# Substitutions in a minibinder against an M67 family peptidase

A leucine sits on a surface helix of the target, one turn from a proline and one turn from an arginine. The target is an M67 family peptidase from Sphingosinicellaceae, and the binder is a helical minibinder of 91 residues.

Target sequence: MNGQIASCTIATVALESMQAHARSAAPLEACGLLLGHAGSIRAAISTKNVAPHPERSFEIDPAALLREHREARGHGEAVIGHYHSHPNGSLEPSKTDAARAVEDGQLWIIVSAAGVCAWQAVAGGALHGRFAPVELVVV

Starting binder sequence: NEEEEEELREIISEWHKAIREIIRYLASPEDDWKENVKKTAKRLKKLLKKLGMSKFVKDVDEGMKSLKTLDQDELIDKFFDLLEAILKDHQ

Predicted complex (target, then binder):
């Protein structure tokens, strides 16, 4: 794990998909997976939130997680991160999110009524010792 | 009864964590990925028993024995198939 990035491109359709999902799921947390390559999000795939309390937490459906990793591997892509929404409006990952961010380099996109912000899990990141901000560049 | 519900939620949470870990190791096999799969698979077996899914324990054991094979892609696909079967039965 070696690359901290300052910016990441995101396909317009992926951005729109995440925002639509967040709106439709409210007041529950939406979640989904980011496909592409380092620095480039090609698609955002909505997934079922299977957390026991989906109004304040998220858990990506493990069947969807398995399927998407398997399909990306077959196409020479990767699952490079995930998104989830904050119905409370926050665009920052929580301390709980930091404790769950065990894979260095993965993207964490937060969606809310306030907008969309991207974060990368990095050792010693300024936010909660775990996250560094990433500028999203819509393409 | 509430105590039993909370215990079940904790088991399911550990279940999700174990599945995510194995998927991560299989999707991005780095140094030590086989040892990491083996460790997490041992935890998965305990969770399968607690969830009444003991029928998959033998399949997990067979998967762990396959970690010695030289064909990395075949092994990864075999574990993906195993996890898919487990998740289909659990939902």

All structures and binding effects here come from computed models of the complex, not from measurement.

That leucine is target L66. At the start it touches binder I23 on helix 1 and binder F80, L83, E84 and L87 on helix 4. Acidic side chains on helix 4 pair with target R70 and R73, while helix 1 reaches the target loop residues V50, P52, E59 and E103. Each trial makes one substitution in the reference, meaning the best design so far.

## Trial 1: T40A

Binder T40, on helix 2, has no steady contact with the target. When it becomes alanine, the predicted result is enhanced binding.

A40 makes no steady contact either, although binder D77 moves its salt bridge from target R73 to R70. Alanine favors helices more than threonine does and may steady the fold, but the contacts do not explain the gain. T40A is carried forward.

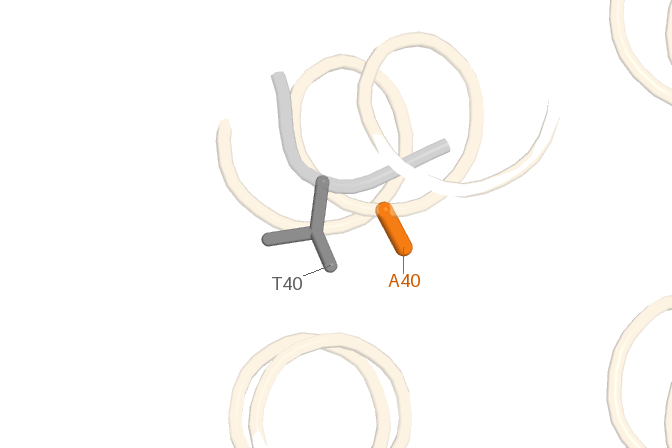
T40A, with the old binder laid onto the new pose, the old side chain gray and the new one orange; target residues, blue in close-ups, are too distant to appear. In every panel, a dashed line is a polar contact in that particular model; the text follows the consensus of the predictions, so the two can differ.

## Trial 2: R24L

Binder R24, on helix 1, rests against target E103. The R24L variant's affinity is estimated to be far lower than that of the reference.

L24 only grazes target D104, and the bridge from binder D77 to target R70 disappears. This acidic loop probably suits a long, positive side chain better than a hydrophobic one.

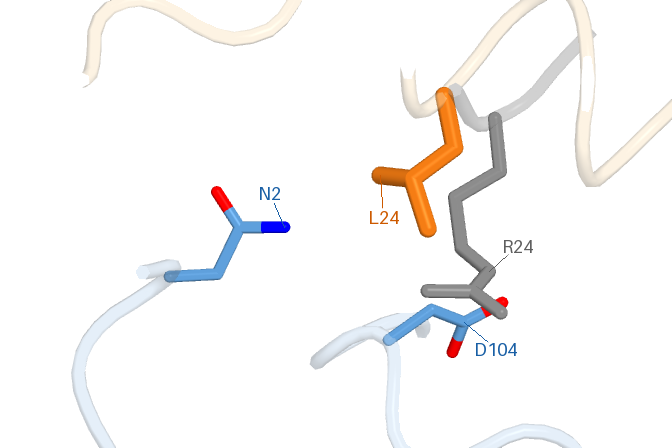
R24L with target N2 and D104, the old binder laid onto the new pose.

## Trial 3: E84N

Binder E84, on helix 4, forms a salt bridge with target R70. The E84N variant is predicted to lose much of its affinity.

N84 lies against target L66 and makes no bridge. Asparagine is shorter than glutamate and neutral, so the missing charge pair is the likely cost.

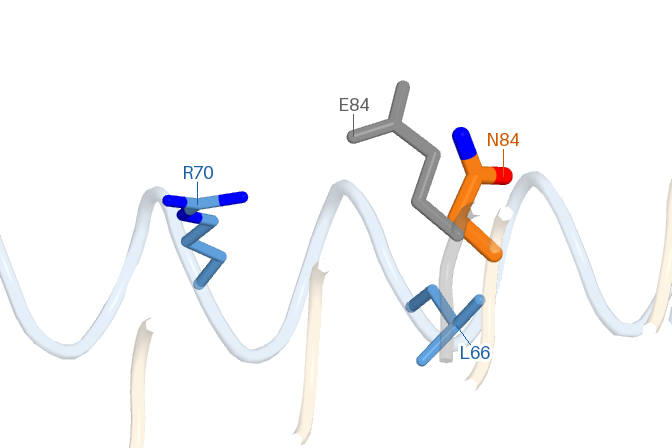
E84N with target L66 and R70.

## Trial 4: D73Q

Binder D73, early in helix 4, forms a salt bridge with target R73. In the D73Q variant, the modelled hold on the target is essentially unchanged.

Q73 merely brushes that arginine. The bridge seems dispensable, perhaps because water competes for charges at the edge of an interface. With no gain, the reference keeps D73.

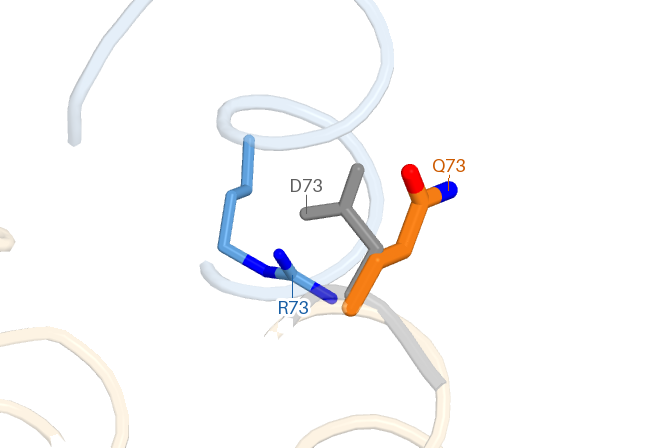
D73Q with target R73.

## Trial 5: E84L

Binder E84, the partner of target R70, now becomes leucine. What follows in the model is impaired binding.

L84 meets target L66 and R67, and the pose shifts. Binder E5 reaches target P52 and H53, while binder H16 and R20 lose target E59. Hydrophobic contact appears to repay only part of what the E84 bridge provides.

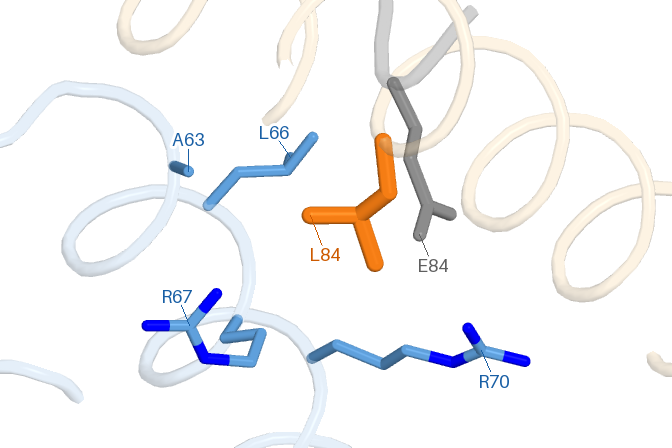
E84L with target A63, L66, R67 and R70.

## Trial 6: R20Q

Binder R20, on helix 1, bridges to target E59, leans on target L65 and lies near the like charge of target R100. With glutamine here, estimated affinity falls far below that of the reference.

Q20 retains only the L65 contact, and binder R24 gains a bridge to target E103. With the binder still in the same pose, neither that bridge nor relief from repulsion seems to make up for losing E59.

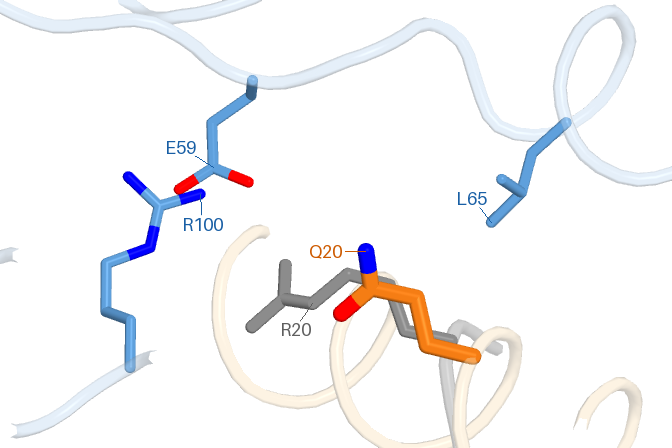
R20Q with target E59, L65 and R100.

## Trial 7: F80V

Binder F80, on helix 4, lies against target L66 and R70. The F80V variant is computed to lose a great deal of affinity.

The model cannot place this variant reliably, so its contacts are unknown. Valine is small and branches close to the backbone, and it probably cannot fill the space left by the ring.

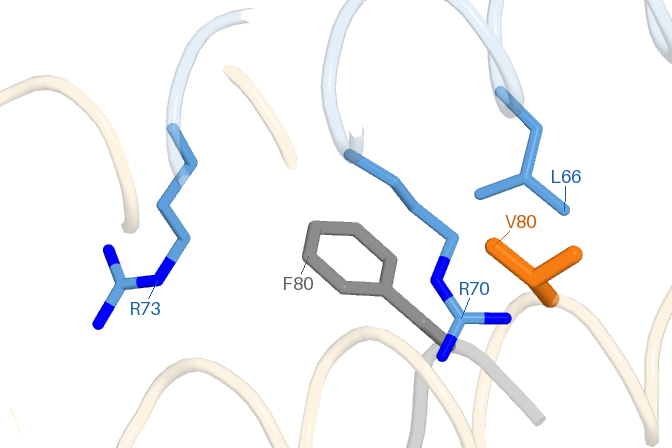
F80V laid onto the earlier design's pose, with target L66, R70 and R73.

## Trial 8: F80L

Leucine, larger than valine, now replaces the ring of binder F80 beside target L66 and R70. The predicted hold on the target is far weaker.

Again no trustworthy pose emerges. Leucine is hydrophobic and favors helices, which suggests that those properties alone are insufficient here.

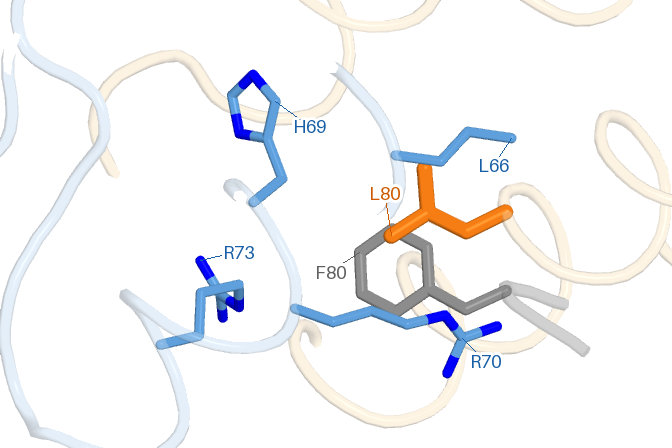
F80L with target L66, H69, R70 and R73.

## Trial 9: F80M

Binder F80 next gives its place against target L66 and R70 to a long, flexible methionine. The computed consequence is severely impaired binding.

M80 touches both residues. Elsewhere, binder I19 gains target P62, binder A27 loses target H69, and binder D77 returns from target R70 to R73. Keeping the same neighbors need not mean fitting them equally well: the substitutions at this position together suggest a need for a broad, flat ring.

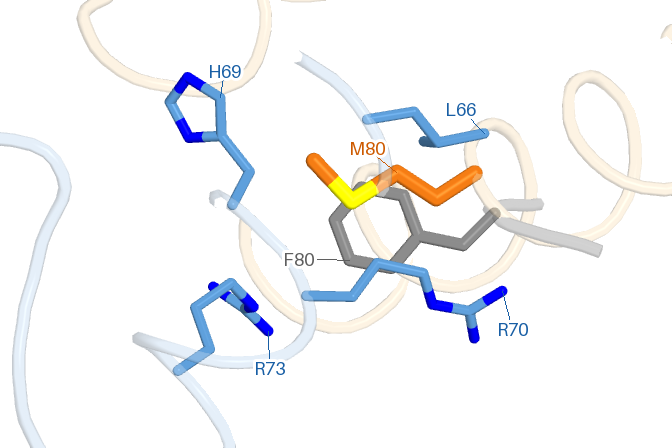
F80M with target L66, H69, R70 and R73.

## Trial 10: L87M

Binder L87, late in helix 4, contacts target P62 and L66. The L87M variant's affinity is estimated to be close to that of the reference.

M87 keeps both contacts, although binder L83 parts from target L66. A flexible hydrophobic side chain of similar size apparently serves about as well. The reference retains leucine.

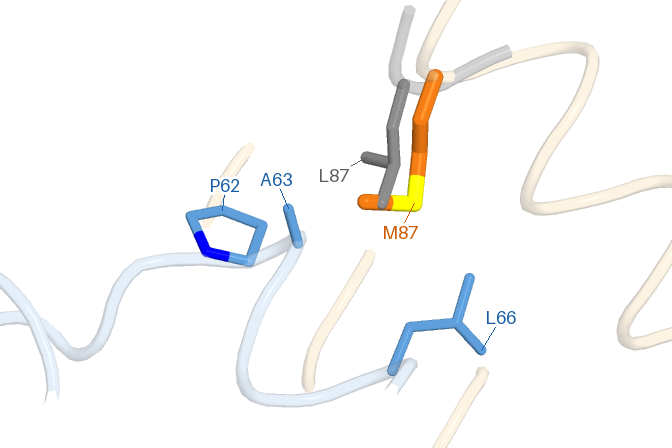
L87M with target P62, A63 and L66.

## Trial 11: Q72Y

Binder Q72, on helix 4, makes only glancing contact with target R73. The Q72Y variant is expected to keep its affinity.

Y72 is just as marginal, but the pose shifts. Binder H16 and R20 release target E59, binder I12 meets it, and binder E5 engages target P52 and H53. These exchanges may roughly cancel, and the substitution is not kept.

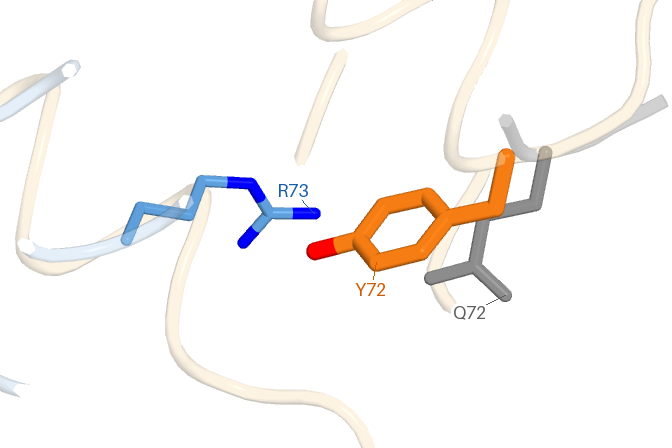
Q72Y with target R73, the old binder laid onto the new pose.

## Trial 12: Y25A

Binder Y25 sits on helix 1 without a lasting target contact. In the Y25A variant, the predicted hold on the target is stronger.

A25 also stays out of the interface, but contacts along its helix change. Binder I19 and R20 gain target P62, and R20 hydrogen-bonds to the backbone of target I60 and is no longer close to target R100. Binder H16 and A27 lose target E59 and H69, respectively. Removing the bulky ring may let helix 1 settle more favorably. Y25A joins T40A in the reference.

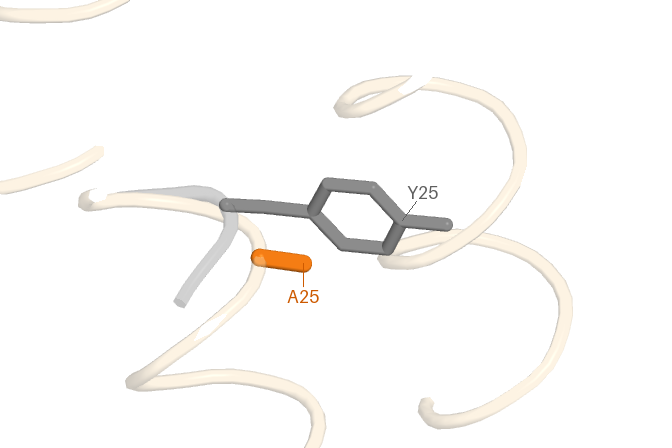
Y25A, with no target residue near enough to draw.

## Trial 13: L87F

In the new reference, binder L87 touches target P62 and A63. Changing it to phenylalanine brings a predicted impairment of binding.

F87 keeps both and adds target L66, but the pose shifts. Binder R20 loses its bonds to target E59 and I60, and binder H16 leaves target V50, while binder E5 gains target P52 and H53. The ring may be too bulky to fit without displacing helix 1.

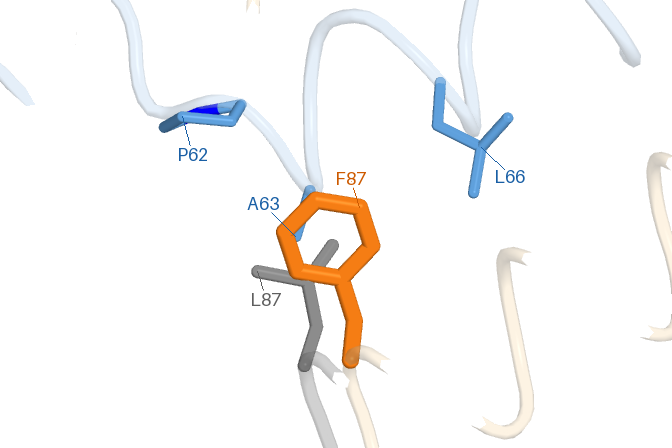
L87F with target P62, A63 and L66.

## Trial 14: R20T

Binder R20 now bridges to target E59, hydrogen-bonds to the backbone of target I60 and touches target P62 and L65. With threonine here, estimated affinity is about level with the reference.

T20 only skims target L65, H69 and E103. The binder shifts, losing contacts through its H16 and I23, while its E5 meets target P52 and hydrogen-bonds to target H53. This alternative seating, absent with R20Q, may compensate for the arginine, though the two trials also start from different references. R20 stays.

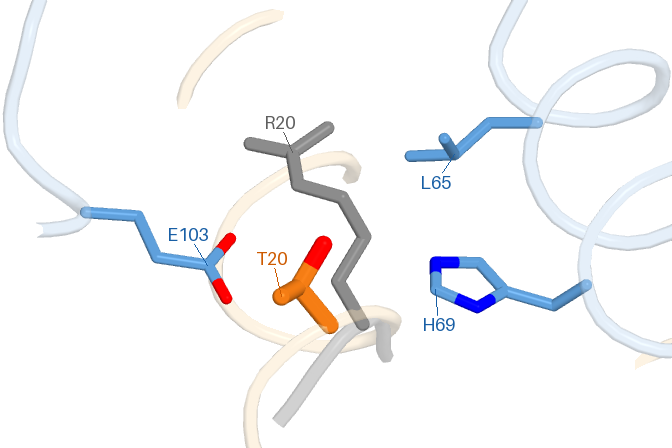
R20T with target L65, H69 and E103, the old binder laid onto the new pose.

## Trial 15: P29D

Binder P29 lies in the loop after helix 1 and has no steady target contact. The P29D variant is predicted to lose affinity.

D29 has none either, yet the pose moves. Binder R20 loses target I60 and P62, and binder R24 loses target L65, although binder L87 gains target L66. Proline's rigidity may help position helix 1, an idea the contacts alone cannot establish.

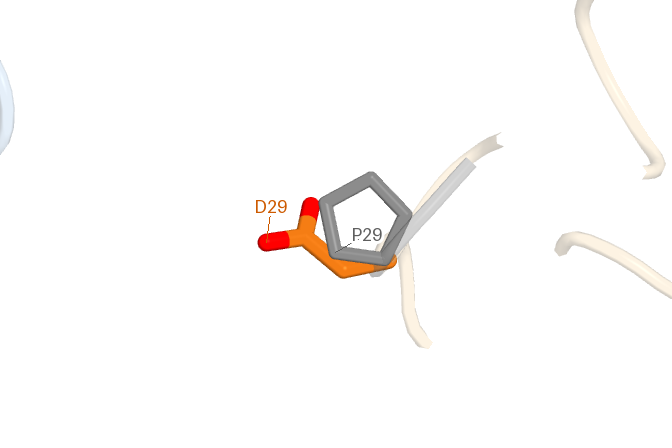
P29D, with no target residue near enough to draw.

## Trial 16: E84G

Glycine removes the side chain with which binder E84 pairs with target R70. The modelled hold on the target is far weaker.

G84 scarcely reaches target L66. In the shifted pose, binder E5 gains target P52 and H53, but binder H16 loses target V50 and binder R20 loses its bonds to target E59 and I60. The missing E84 bridge is again the likely cause, and glycine may also loosen the helix.

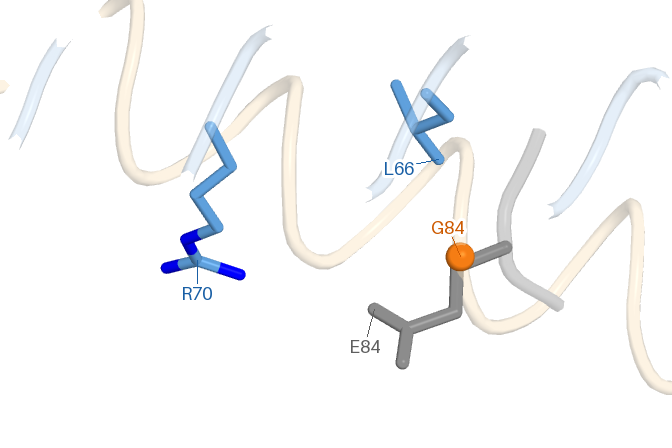
E84G with target L66 and R70.

## Trial 17: L87S

Binder L87, resting on target P62 and A63, becomes a small, polar serine. What follows is a large predicted impairment of binding.

S87 has no lasting target contact. The pose shifts, taking binder R20 away from target I60 and P62 and back near target R100. Losing hydrophobic cover at this end of helix 4 probably unsettles the wider interface.

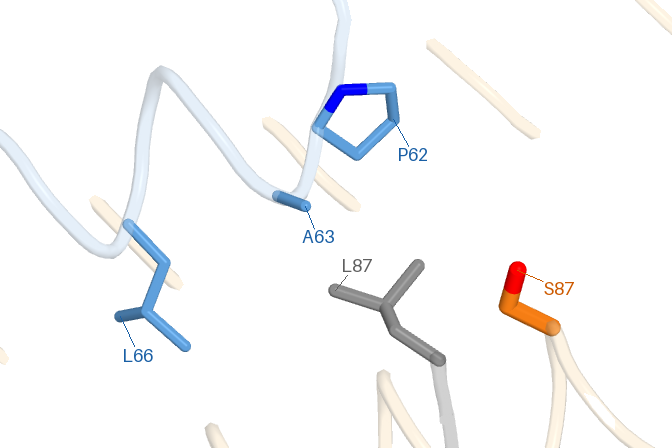
L87S with target P62, A63 and L66.

## The final design: Y25A/T40A

The best design is Y25A/T40A, which has a confidently modelled interface and is predicted to bind far better than the start.

Final binder sequence: NEEEEEELREIISEWHKAIREIIRALASPEDDWKENVKKAAKRLKKLLKKLGMSKFVKDVDEGMKSLKTLDQDELIDKFFDLLEAILKDHQ

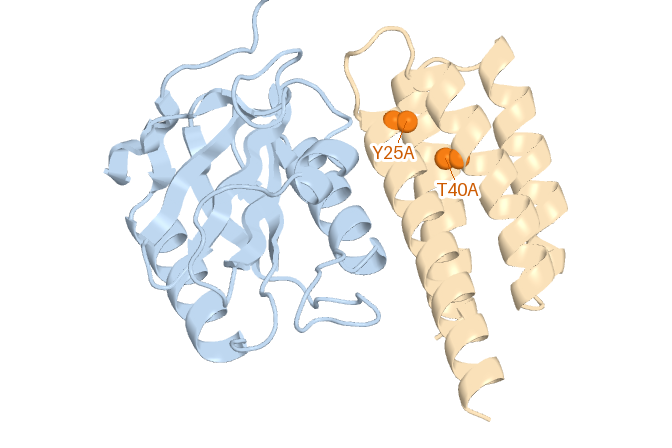
The whole final complex, with the target pale blue, the binder pale orange and the Y25A/T40A side chains as orange spheres.

## What this target wants from a binder

The predictions favor a hydrophobic center flanked by charge pairs. Binder position 80 prefers phenylalanine against target L66, H69 and R70, with valine, leucine and methionine all far behind. Binder position 87 prefers a medium hydrophobic side chain, leucine or methionine, over target P62. Binder H16, I19, I23 and I76 complete the packing but are untested.

Among the charges, the models favor glutamate at binder position 84 for target R70 and arginine at binder position 24 for target E103. Binder R20 suits target E59 and I60, although threonine is tolerated in another pose. The bridge from binder D73 appears optional, and those from binder D77 and D81 are untested.

Both predicted gains come from alanine at helical positions outside the interface, so residues that never touch the target also deserve attention. The predictions argue against removing the binder's F80 ring, neutralizing its E84 or R24, placing glutamine at position 20 or aspartate at position 29, and making position 87 either bulky and aromatic or small and polar.